# Mutating a minibinder against a NifU family protein

The target is a SUF system NifU family Fe-S cluster assembly protein from a Deltaproteobacteria bacterium.

Target sequence: MLSTADPLDALYRDVVLEHYRKPRNRKPLNHPSASALVQNPLCGDQVRVEIRLERDRLSEVSVRARGCSITVAAGSVMTELVRGCSAQEVRGLMTALRQIVYGEPAASALDDRLRAFARVAQLPARERCALLPWEGLVQALESDSSAA

Starting binder: MTLKEFFVELLDEELYEEIAEEAGDDDQLIVEYFSRYIAENKEELPDRYWKFQSALDMYLLYPDRVEEAAEYLQ

Predicted starting complex, target first:
């Protein structure tokens, strides 16, 4: 019987495992512009996001997570992808990730570090694990932009 | 190695049997109900349980790589 290796399986192992074992950007920020704490009630995962904004773009992002490998890796990947992004660009990336983890068609030109999460759609109730750090980032961005 | 053997050998036979009373031998449901168990008991559970949750996810995705799944507990 022929077995075809799926390139998405290789991405999952190479990206998710790497970022779980060596998570990036966990150091707390000195004087963050905003922060957020979010929780996933389905699995108990918790994520704290801190940001610094310069000229309305993310200059620094810190993520600390307690939870499963998917949440830890998603937070780590997020910190690399969003450096320099505006809030609008962040929401676009989060929308793309949501499509990926729910098994919906997504643009083929997306960063491989987002595509690596495609296998999440095949796990029981793990979509929010991947999205949780992004929910925290958006919440932090909205709290900073709520000046009035 | 079956999910039952993996669970019983690496974590806890009694917990597996409690979960399996509801989930049967449906591997997806066993993993889902284990995650629910963690969420319901998170204040009392050691970090090893979250590590095992990650190992179960790896097992579901790549059941032919059981040794890699077990490494999540180290």
């Amino acid at each position: 019987m022929l077995s075809t290796a799926d390139p998405l399986d290789a991405l999952y192992r190479d990206v998710v495992l790497e970022h779980y074992r060596k998570p990036r950007n966990r150091k707390p920020l000195n004087h963050p512009s905003a922060s957020a704490l979010v929780q996933n009630p389905l699995c108990g995962d918790q994520v704290r996001v801190e940001i610094r904004l310069e000229r309305d773009r993310l200059s620094e992002v810190s993520v600390r997570a307690r939870g499963c490998s998917i949440t830890v890796a998603a937070g780590s990947v997020m910190t690399e992808l969003v450096r320099g992004c505006s809030a609008q660009e962040v929401r676009g990336l989060m929308t793309a990730l949501r499509q990926i983890v729910y098994g919906e068609p997504a643009a083929s030109a997306l960063d491989d570090r987002l595509r690596a999460f495609a296998r999440v759609a095949q796990l029981p109730a793990r979509e929010r694990c991947a999205l949780l750090p992004w929910e925290g980032l958006v919440q932090a961005l909205e709290s900073d932009s709520s000046a009035a | 190695m079956t999910l039952k053997e993996f669970f019983v050998e690496l974590l806890d036979e009694e917990l597996y049997e409690e979960i399996a009373e509801e989930a049967g031998d449906d591997d997806q449901l066993i993993v889902e109900y284990f995650s629910r168990y963690i969420a319901e008991n998170k204040e009392e559970l050691p970090d090893r349980y979250w590590k095992f949750q990650s190992a179960l996810d790896m097992y579901l995705l790549y059941p032919d790589r059981v040794e890699e799944a077990a490494e999540y507990l180290q």

All structures and binding effects here are computer predictions, not measurements.

## Variant 1

Is Q28->E + S35->D + M58->Y likely to make the binder stickier toward the target?

Yes, likely stickier, so this becomes the incumbent. On binder helix 3, D35 turns a hydrogen bond with target R126 into a salt bridge and also meets target C43. E28 gives up a hydrogen bond to the backbone of target Q122, while Y58 on helix 4 rests against target Y12 instead of R13. The new charge pair is a plausible contributor, but no mutation is tested alone.

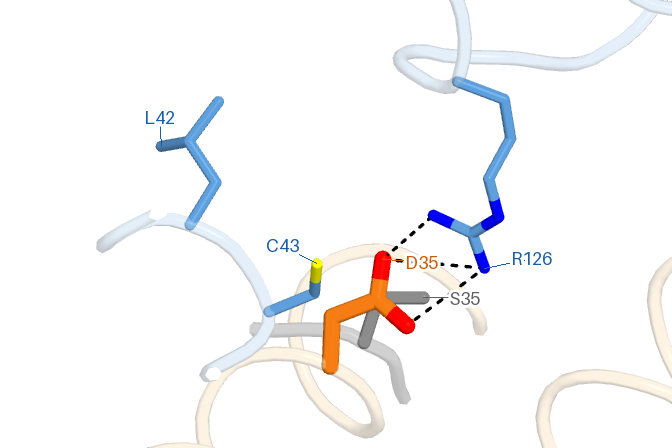
S35->D near target L42, C43 and R126, with the old side chain gray, the new one orange and target residues blue. In every panel, a dashed line is a polar contact in that particular model; the discussion ignores those that don't recur across predictions.

## Variant 2

Could you assess whether Q53->M + Y59->H makes this a better or a worse binder?

A better binder, by prediction, and both mutations carry forward. Q53 on helix 4 only grazes the target, whereas M53 settles against target C68 and R126. A flexible, nonpolar side chain may suit that cysteine and the arginine's hydrocarbon stem. Position 59 has no lasting target contact either way.

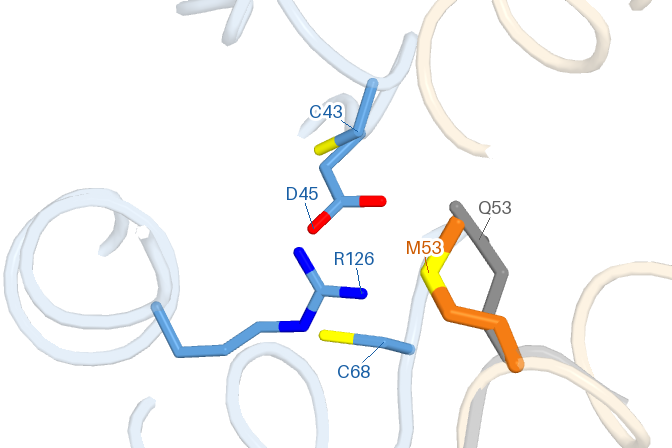
Q53->M beside target C43, D45, C68 and R126.

## Variant 3

Thinking about W50->H + K51->S for the binder. Worth it?

Probably not; binding is predicted to fall sharply. W50 on helix 4 lies against target R66 and G67, but the smaller histidine only brushes R66. Position 51 hardly reaches target Y20 before or after, so losing tryptophan's broad ring is the likelier cause.

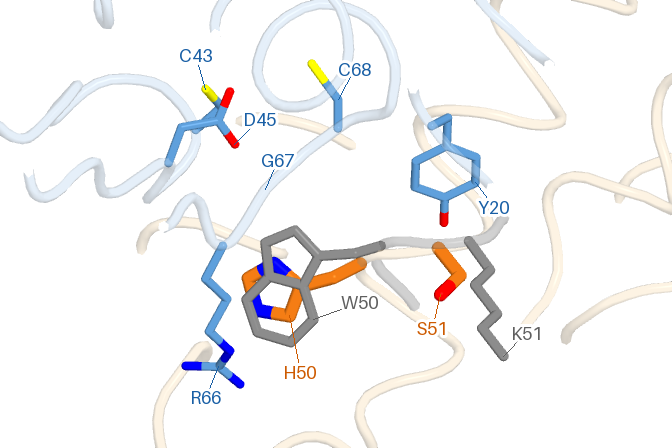
W50->H + K51->S near target Y20, R66 and G67.

## Variant 4

R36->E + Y58->F would impair recognition of the target. True?

True, recognition is predicted to suffer badly. Binder Y58 lies against target Y12 and R13, and phenylalanine keeps only a faint touch with them. Position 36 on helix 3 just skims target L42 in both designs. The missing hydroxyl may matter, but so may the charge reversal.

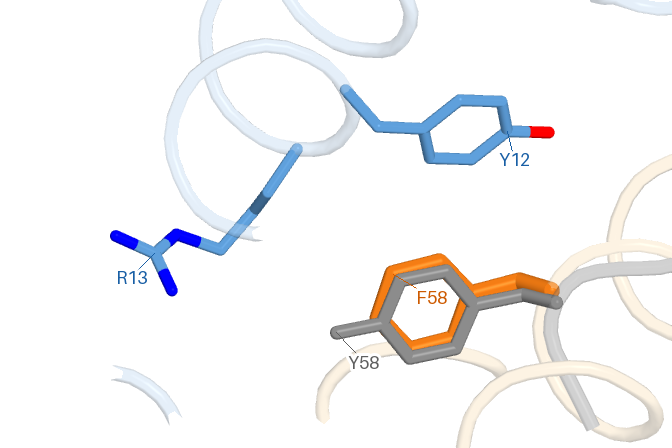
Y58->F beside target Y12 and R13.

## Variant 5

Is K51->H + L60->F likely to make the binder stickier?

No, likely about unchanged, so the incumbent stays. On helix 4, H51 gains a hydrogen bond to target Y20, and F60 covers target L123 and P124 as leucine does. That nonpolar patch appears to accept a larger side chain, and the added bond brings no evident net gain.

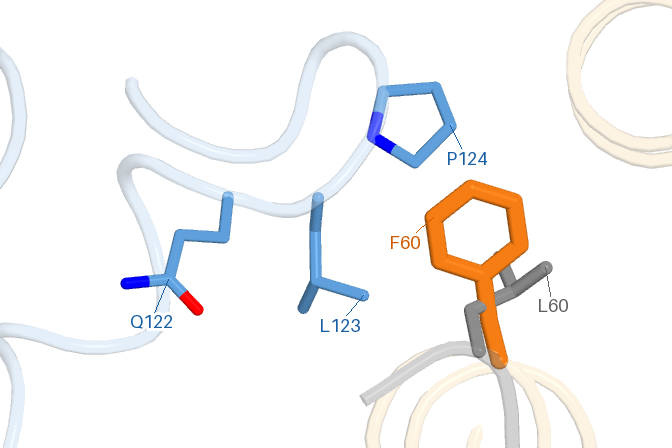
L60->F beside target Q122, L123 and P124.

## Variant 6

Would L60->E + L61->P make a better or a worse binder?

A much worse one, the prediction says, with no reliable placement on the target. In the incumbent, L60 covers target L123 and P124, and L61 nestles among target Y12, R119 and L123. Glutamate would bring charge to a greasy patch, and proline could distort helix 4.

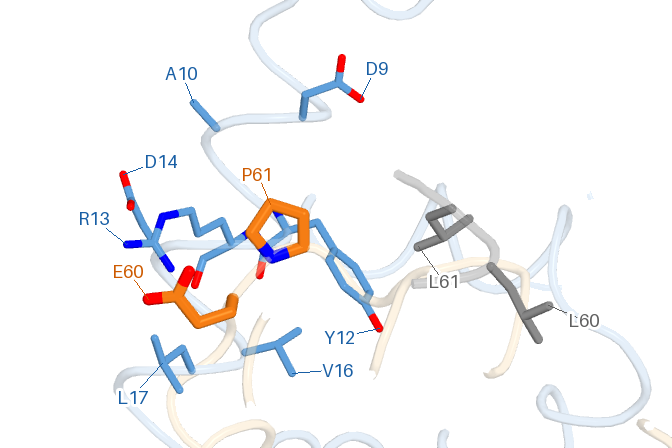
L60->E + L61->P laid onto the incumbent's pose, near target Y12, R13 and V16.

## Variant 7

How about W50->F + Y62->R? Worth it?

Probably not; a large drop in binding is predicted, and the binding mode becomes uncertain. Phenylalanine offers less surface than W50 to target R66 and G67. Y62, in the loop after helix 4, touches target L2 and hydrogen-bonds to target D9. Arginine could in principle pair with D9, but nothing here suggests that compensates.

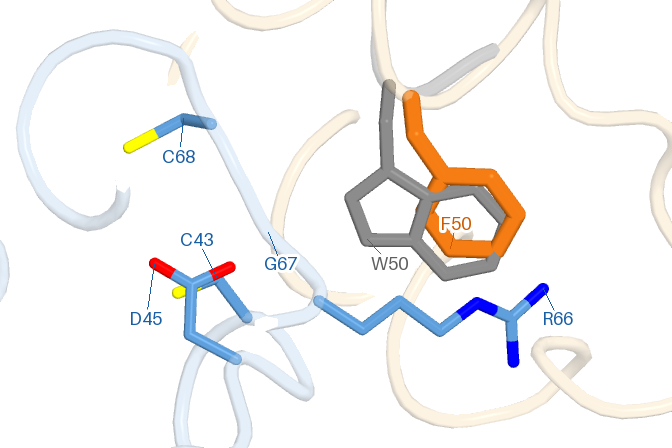
W50->F laid onto the incumbent's pose, near target R66, G67 and C68.

## Variant 8

D35->F + D57->Q + L61->W would impair recognition. True?

True, severely so in the prediction, which finds no dependable arrangement for the complex. Binder D35 and D57, the latter on helix 4, both form salt bridges with target R126, and both lose their charge. Tryptophan may also be too bulky for L61's place beside target Y12, R119 and L123.

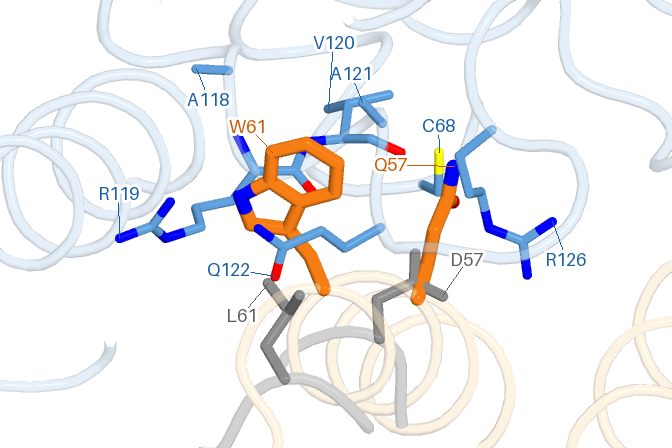
D57->Q + L61->W laid onto the incumbent's pose, near target C68, R119, Q122 and R126.

## Variant 9

Is D57->P + E71->D + Y72->H likely to make the binder stickier?

No, likely far less sticky. P57 touches target I70 but loses the salt bridge to target R126, and may bend helix 4. On helix 5, D71 loses glutamate's links to target R13 and R21. H72 keeps target L17 but lets go of Y20 and S69. Any of these losses could contribute.

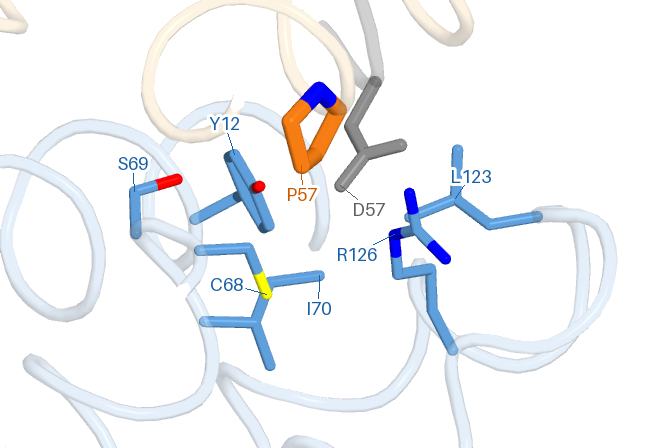
D57->P near target I70, L123 and R126.

## Variant 10

Does K42->M + L60->I + Y72->M give a better or a worse binder?

Neither; predicted binding stays comparable, and the mutations are not kept. M42 on helix 3 trades a hydrogen bond with target Q39 for contact with target G44 and Q46, while its backbone still bonds to target R66. I60 preserves leucine's contacts, and M72 keeps only target Y20. These positions seem to tolerate some nonpolar alternatives.

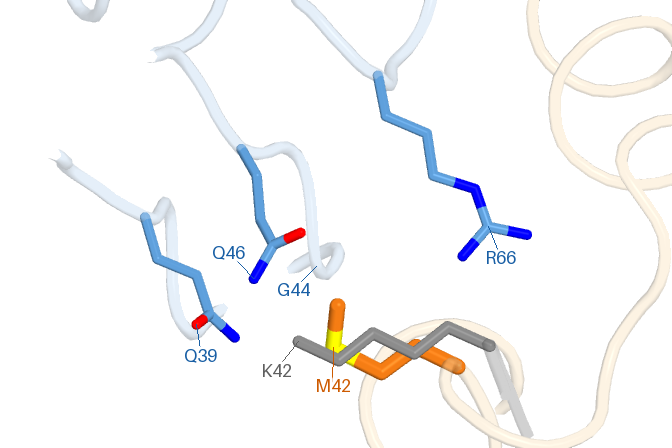
K42->M beside target Q39, G44, Q46 and R66.

## Variant 11

Considering K42->R + E71->D. Worth it?

Probably not; binding is predicted to fall. Binder R42 leaves target Q39 and hydrogen-bonds to the backbone of target G44 and R66, but this puts its positive charge near R66's. Binder W50 also slips off R66. The shorter D71 loses the salt bridge to target R13, so repulsion and reduced reach may both count.

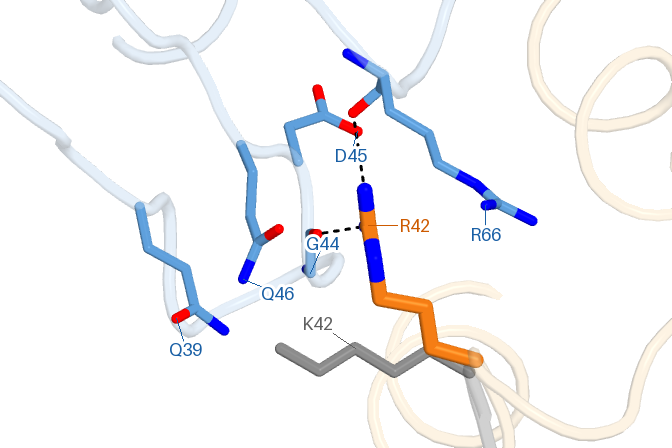
K42->R beside target Q39, G44 and R66.

## Variant 12

I38->V + E71->N would impair recognition. True?

True, a heavy loss is predicted, and the binder's position becomes doubtful. Asparagine lacks the charge that pairs binder E71 with target R13. I38 on helix 3 makes only glancing contact with target C43, so any harm from valine might come through the binder's own fold.

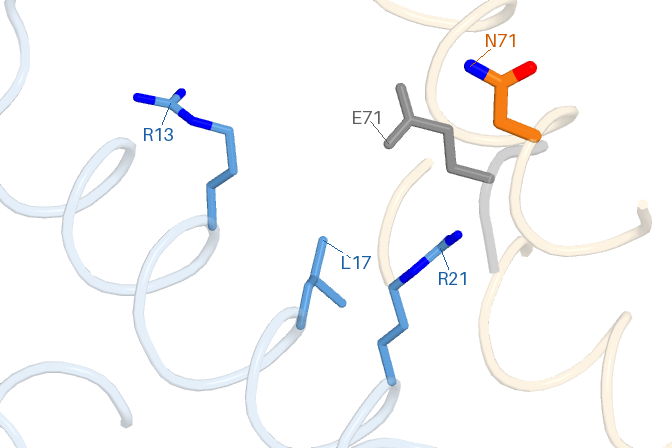
E71->N near target R13, L17 and R21.

## Variant 13

Is L45->F + Y62->K likely to make the binder stickier?

No, likely much less sticky, and no convincing complex emerges. L45, in the loop before helix 4, scarcely meets target R66. Lysine removes the ring that binder Y62 lays against target L2 and D9. As with arginine, a positive charge seems a poor substitute, though each comes with another mutation.

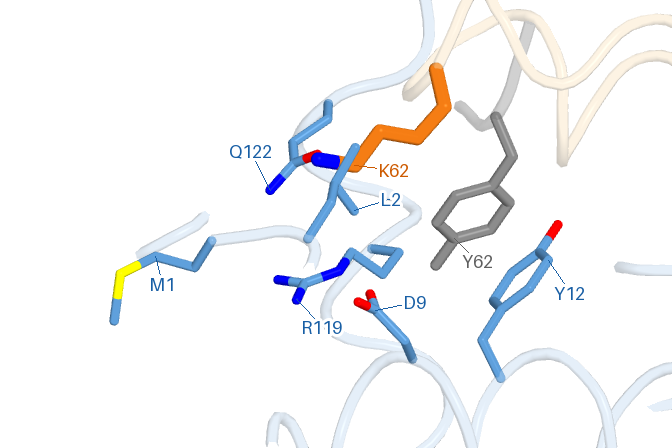
Y62->K laid onto the incumbent's pose, near target L2, D9 and Y12.

## Variant 14

Could you judge whether E28->D + L61->M makes a better or a worse binder?

A far worse binder is predicted. D28 loses the contact that the incumbent's E28 makes with target P124, and binder L60 also comes away from P124. M61 keeps leucine's partners, target Y12, R119 and L123. The P124 patch may be loosening, but these modest changes do not fully explain the drop.

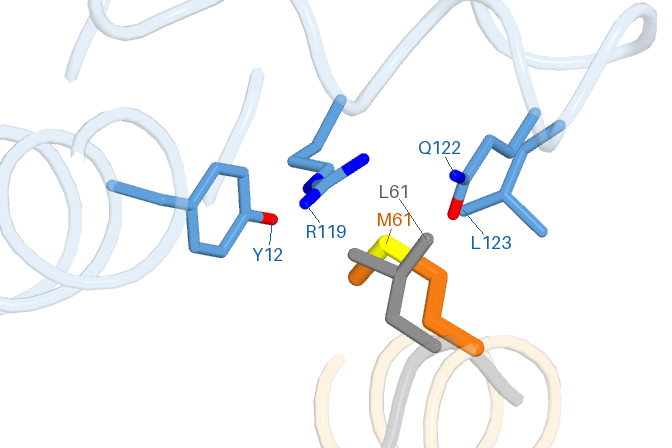
L61->M among target Y12, R119, Q122 and L123.

## Variant 15

What about D35->Q + M53->I + D57->L? Worth it?

Probably not; predicted binding falls steeply. Binder Q35 still hydrogen-bonds to target R126 and L57 lies against it, but neither can form a salt bridge. The branched I53 largely withdraws from target C68 and R126. Contact alone seems unable to replace charge pairing around this arginine.

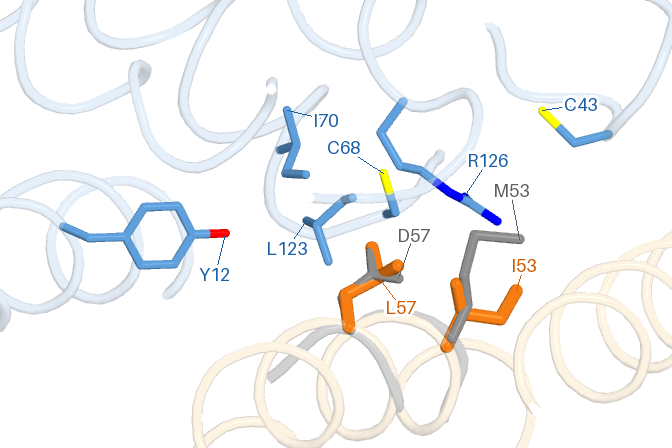
M53->I + D57->L near target C68, L123 and R126.

## Variant 16

D57->M + E71->G would impair recognition. True?

True, recognition is predicted to be greatly impaired. The binder shifts, with M57 leaving target R126 for target L17, S69 and I70, and G71 losing hold of target R13 and R21. Helix 3 gives up contacts with target C43 and P124. The lost salt bridges may have helped fix the orientation.

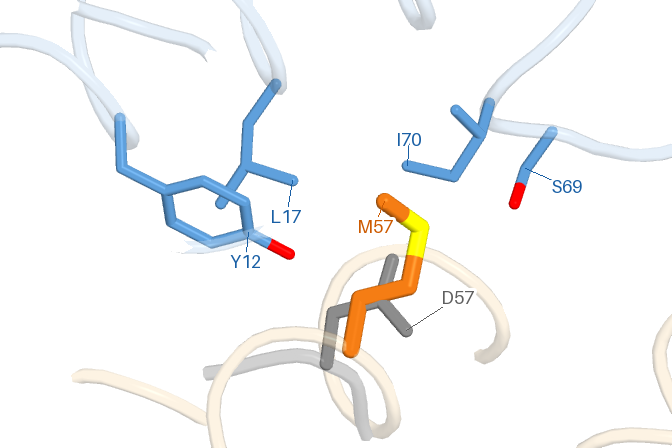
D57->M near target L17, S69 and I70, with the old binder laid onto the new pose.

## Variant 17

Is V31->I + D57->Y + E68->Y likely to make the binder stickier?

No, likely far less sticky, with no trustworthy docked structure. The tyrosines remove the salt bridges from binder D57 to target R126 and from E68, on helix 5, to target R13. Isoleucine adds bulk where binder V31 meets target P124. Variant 10 loses the E68 bridge without net harm, which makes position 57 the stronger suspect.

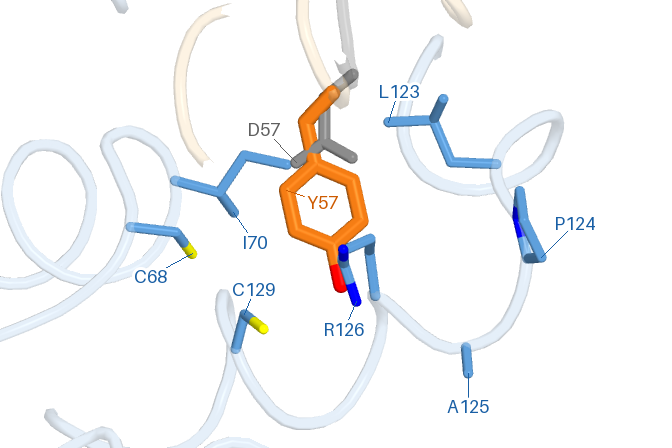
D57->Y laid onto the incumbent's pose, near target C68, L123 and R126.

## Variant 18

Would L11->F + D57->E make a better or a worse binder?

A better binder is predicted, and it becomes the incumbent. E57 keeps the salt bridge to target R126 and trades contact with target L123 for C68 and I70. Glutamate's extra carbon plausibly adds reach while preserving charge. Position 11 on helix 1 stays clear of the target, though an indirect effect is possible.

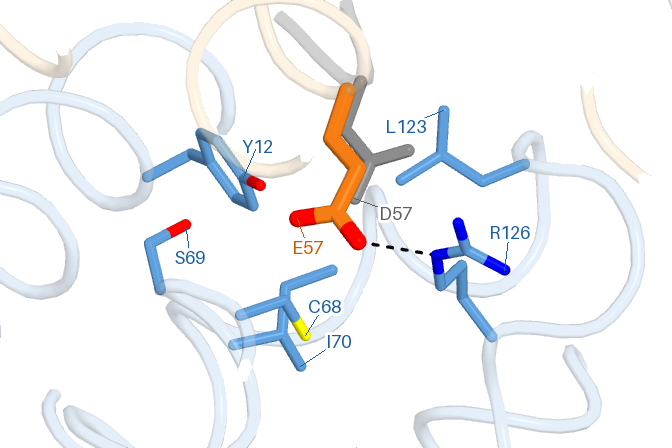
D57->E among target C68, I70, L123 and R126.

## Variant 19

Thinking about W50->D + E68->W. Worth it?

Probably not; binding is predicted to drop a long way, and the model cannot place the binder with confidence. Aspartate might seem a match for target R66, but it removes the ring covering R66 and G67. Binder E68 only brushes target R13 in this incumbent, so the loss of W50 is the likelier explanation.

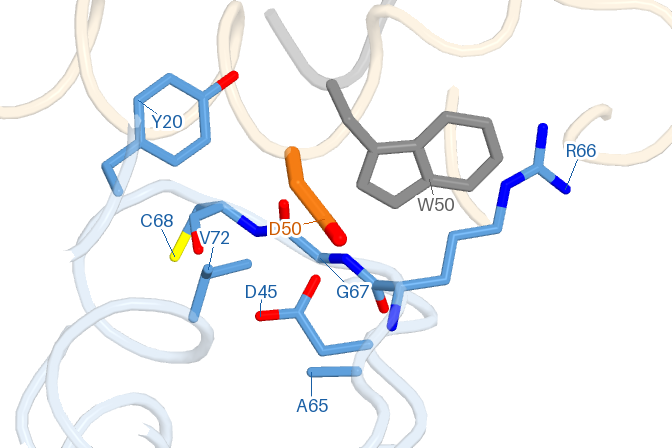
W50->D laid onto the incumbent's pose, near target R66, G67 and C68.

## What the target wants from a binder

The best design is variant 18, which carries L11->F + Q28->E + S35->D + Q53->M + D57->E + M58->Y + Y59->H. It is predicted to bind far better than the start, with a confidently modelled interface.

Final binder: MTLKEFFVELFDEELYEEIAEEAGDDDELIVEYFDRYIAENKEELPDRYWKFMSALEYHLLYPDRVEEAAEYLQ

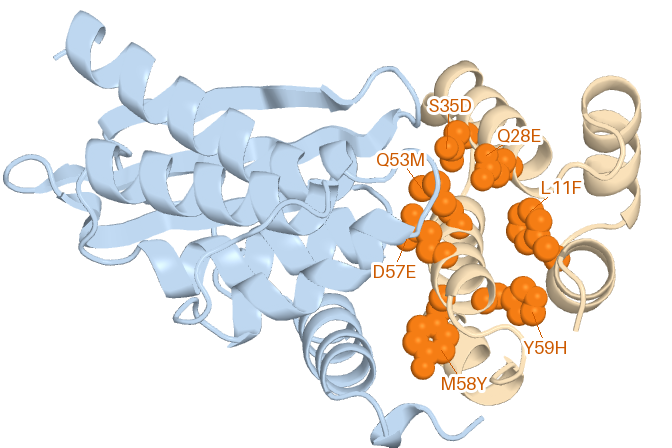
The final complex, with the target pale blue, the binder pale orange and the side chains that differ from the start as orange spheres.

Every variant combines mutations, so the preferences at single positions are inferences. Most consistently, the predictions favor acidic side chains at binder positions 35 and 57, both paired with target R126. Every variant that removes the charge at 57 fares far worse. They also favor glutamate at binder 71, within reach of target R13 or R21, over shorter or neutral residues.

Around these charges, the predictions favor binder W50 over target R66 and G67, M53 against target C68, and L61 among target Y12, R119 and L123. Tyrosine is preferred at binder 58, beside target Y12 and R13, and at 62, beside target D9. Binder E28 and V31 cover target P124. There is more latitude at binder 60, which accepts leucine, isoleucine or phenylalanine, and at 42 and 72, which tolerate methionine.

The predictions argue against neutralizing the partners of target R126, shrinking binder W50, putting proline in helix 4, or placing basic residues at binder 62. Arginine at binder 42, close to target R66, also looks unfavorable.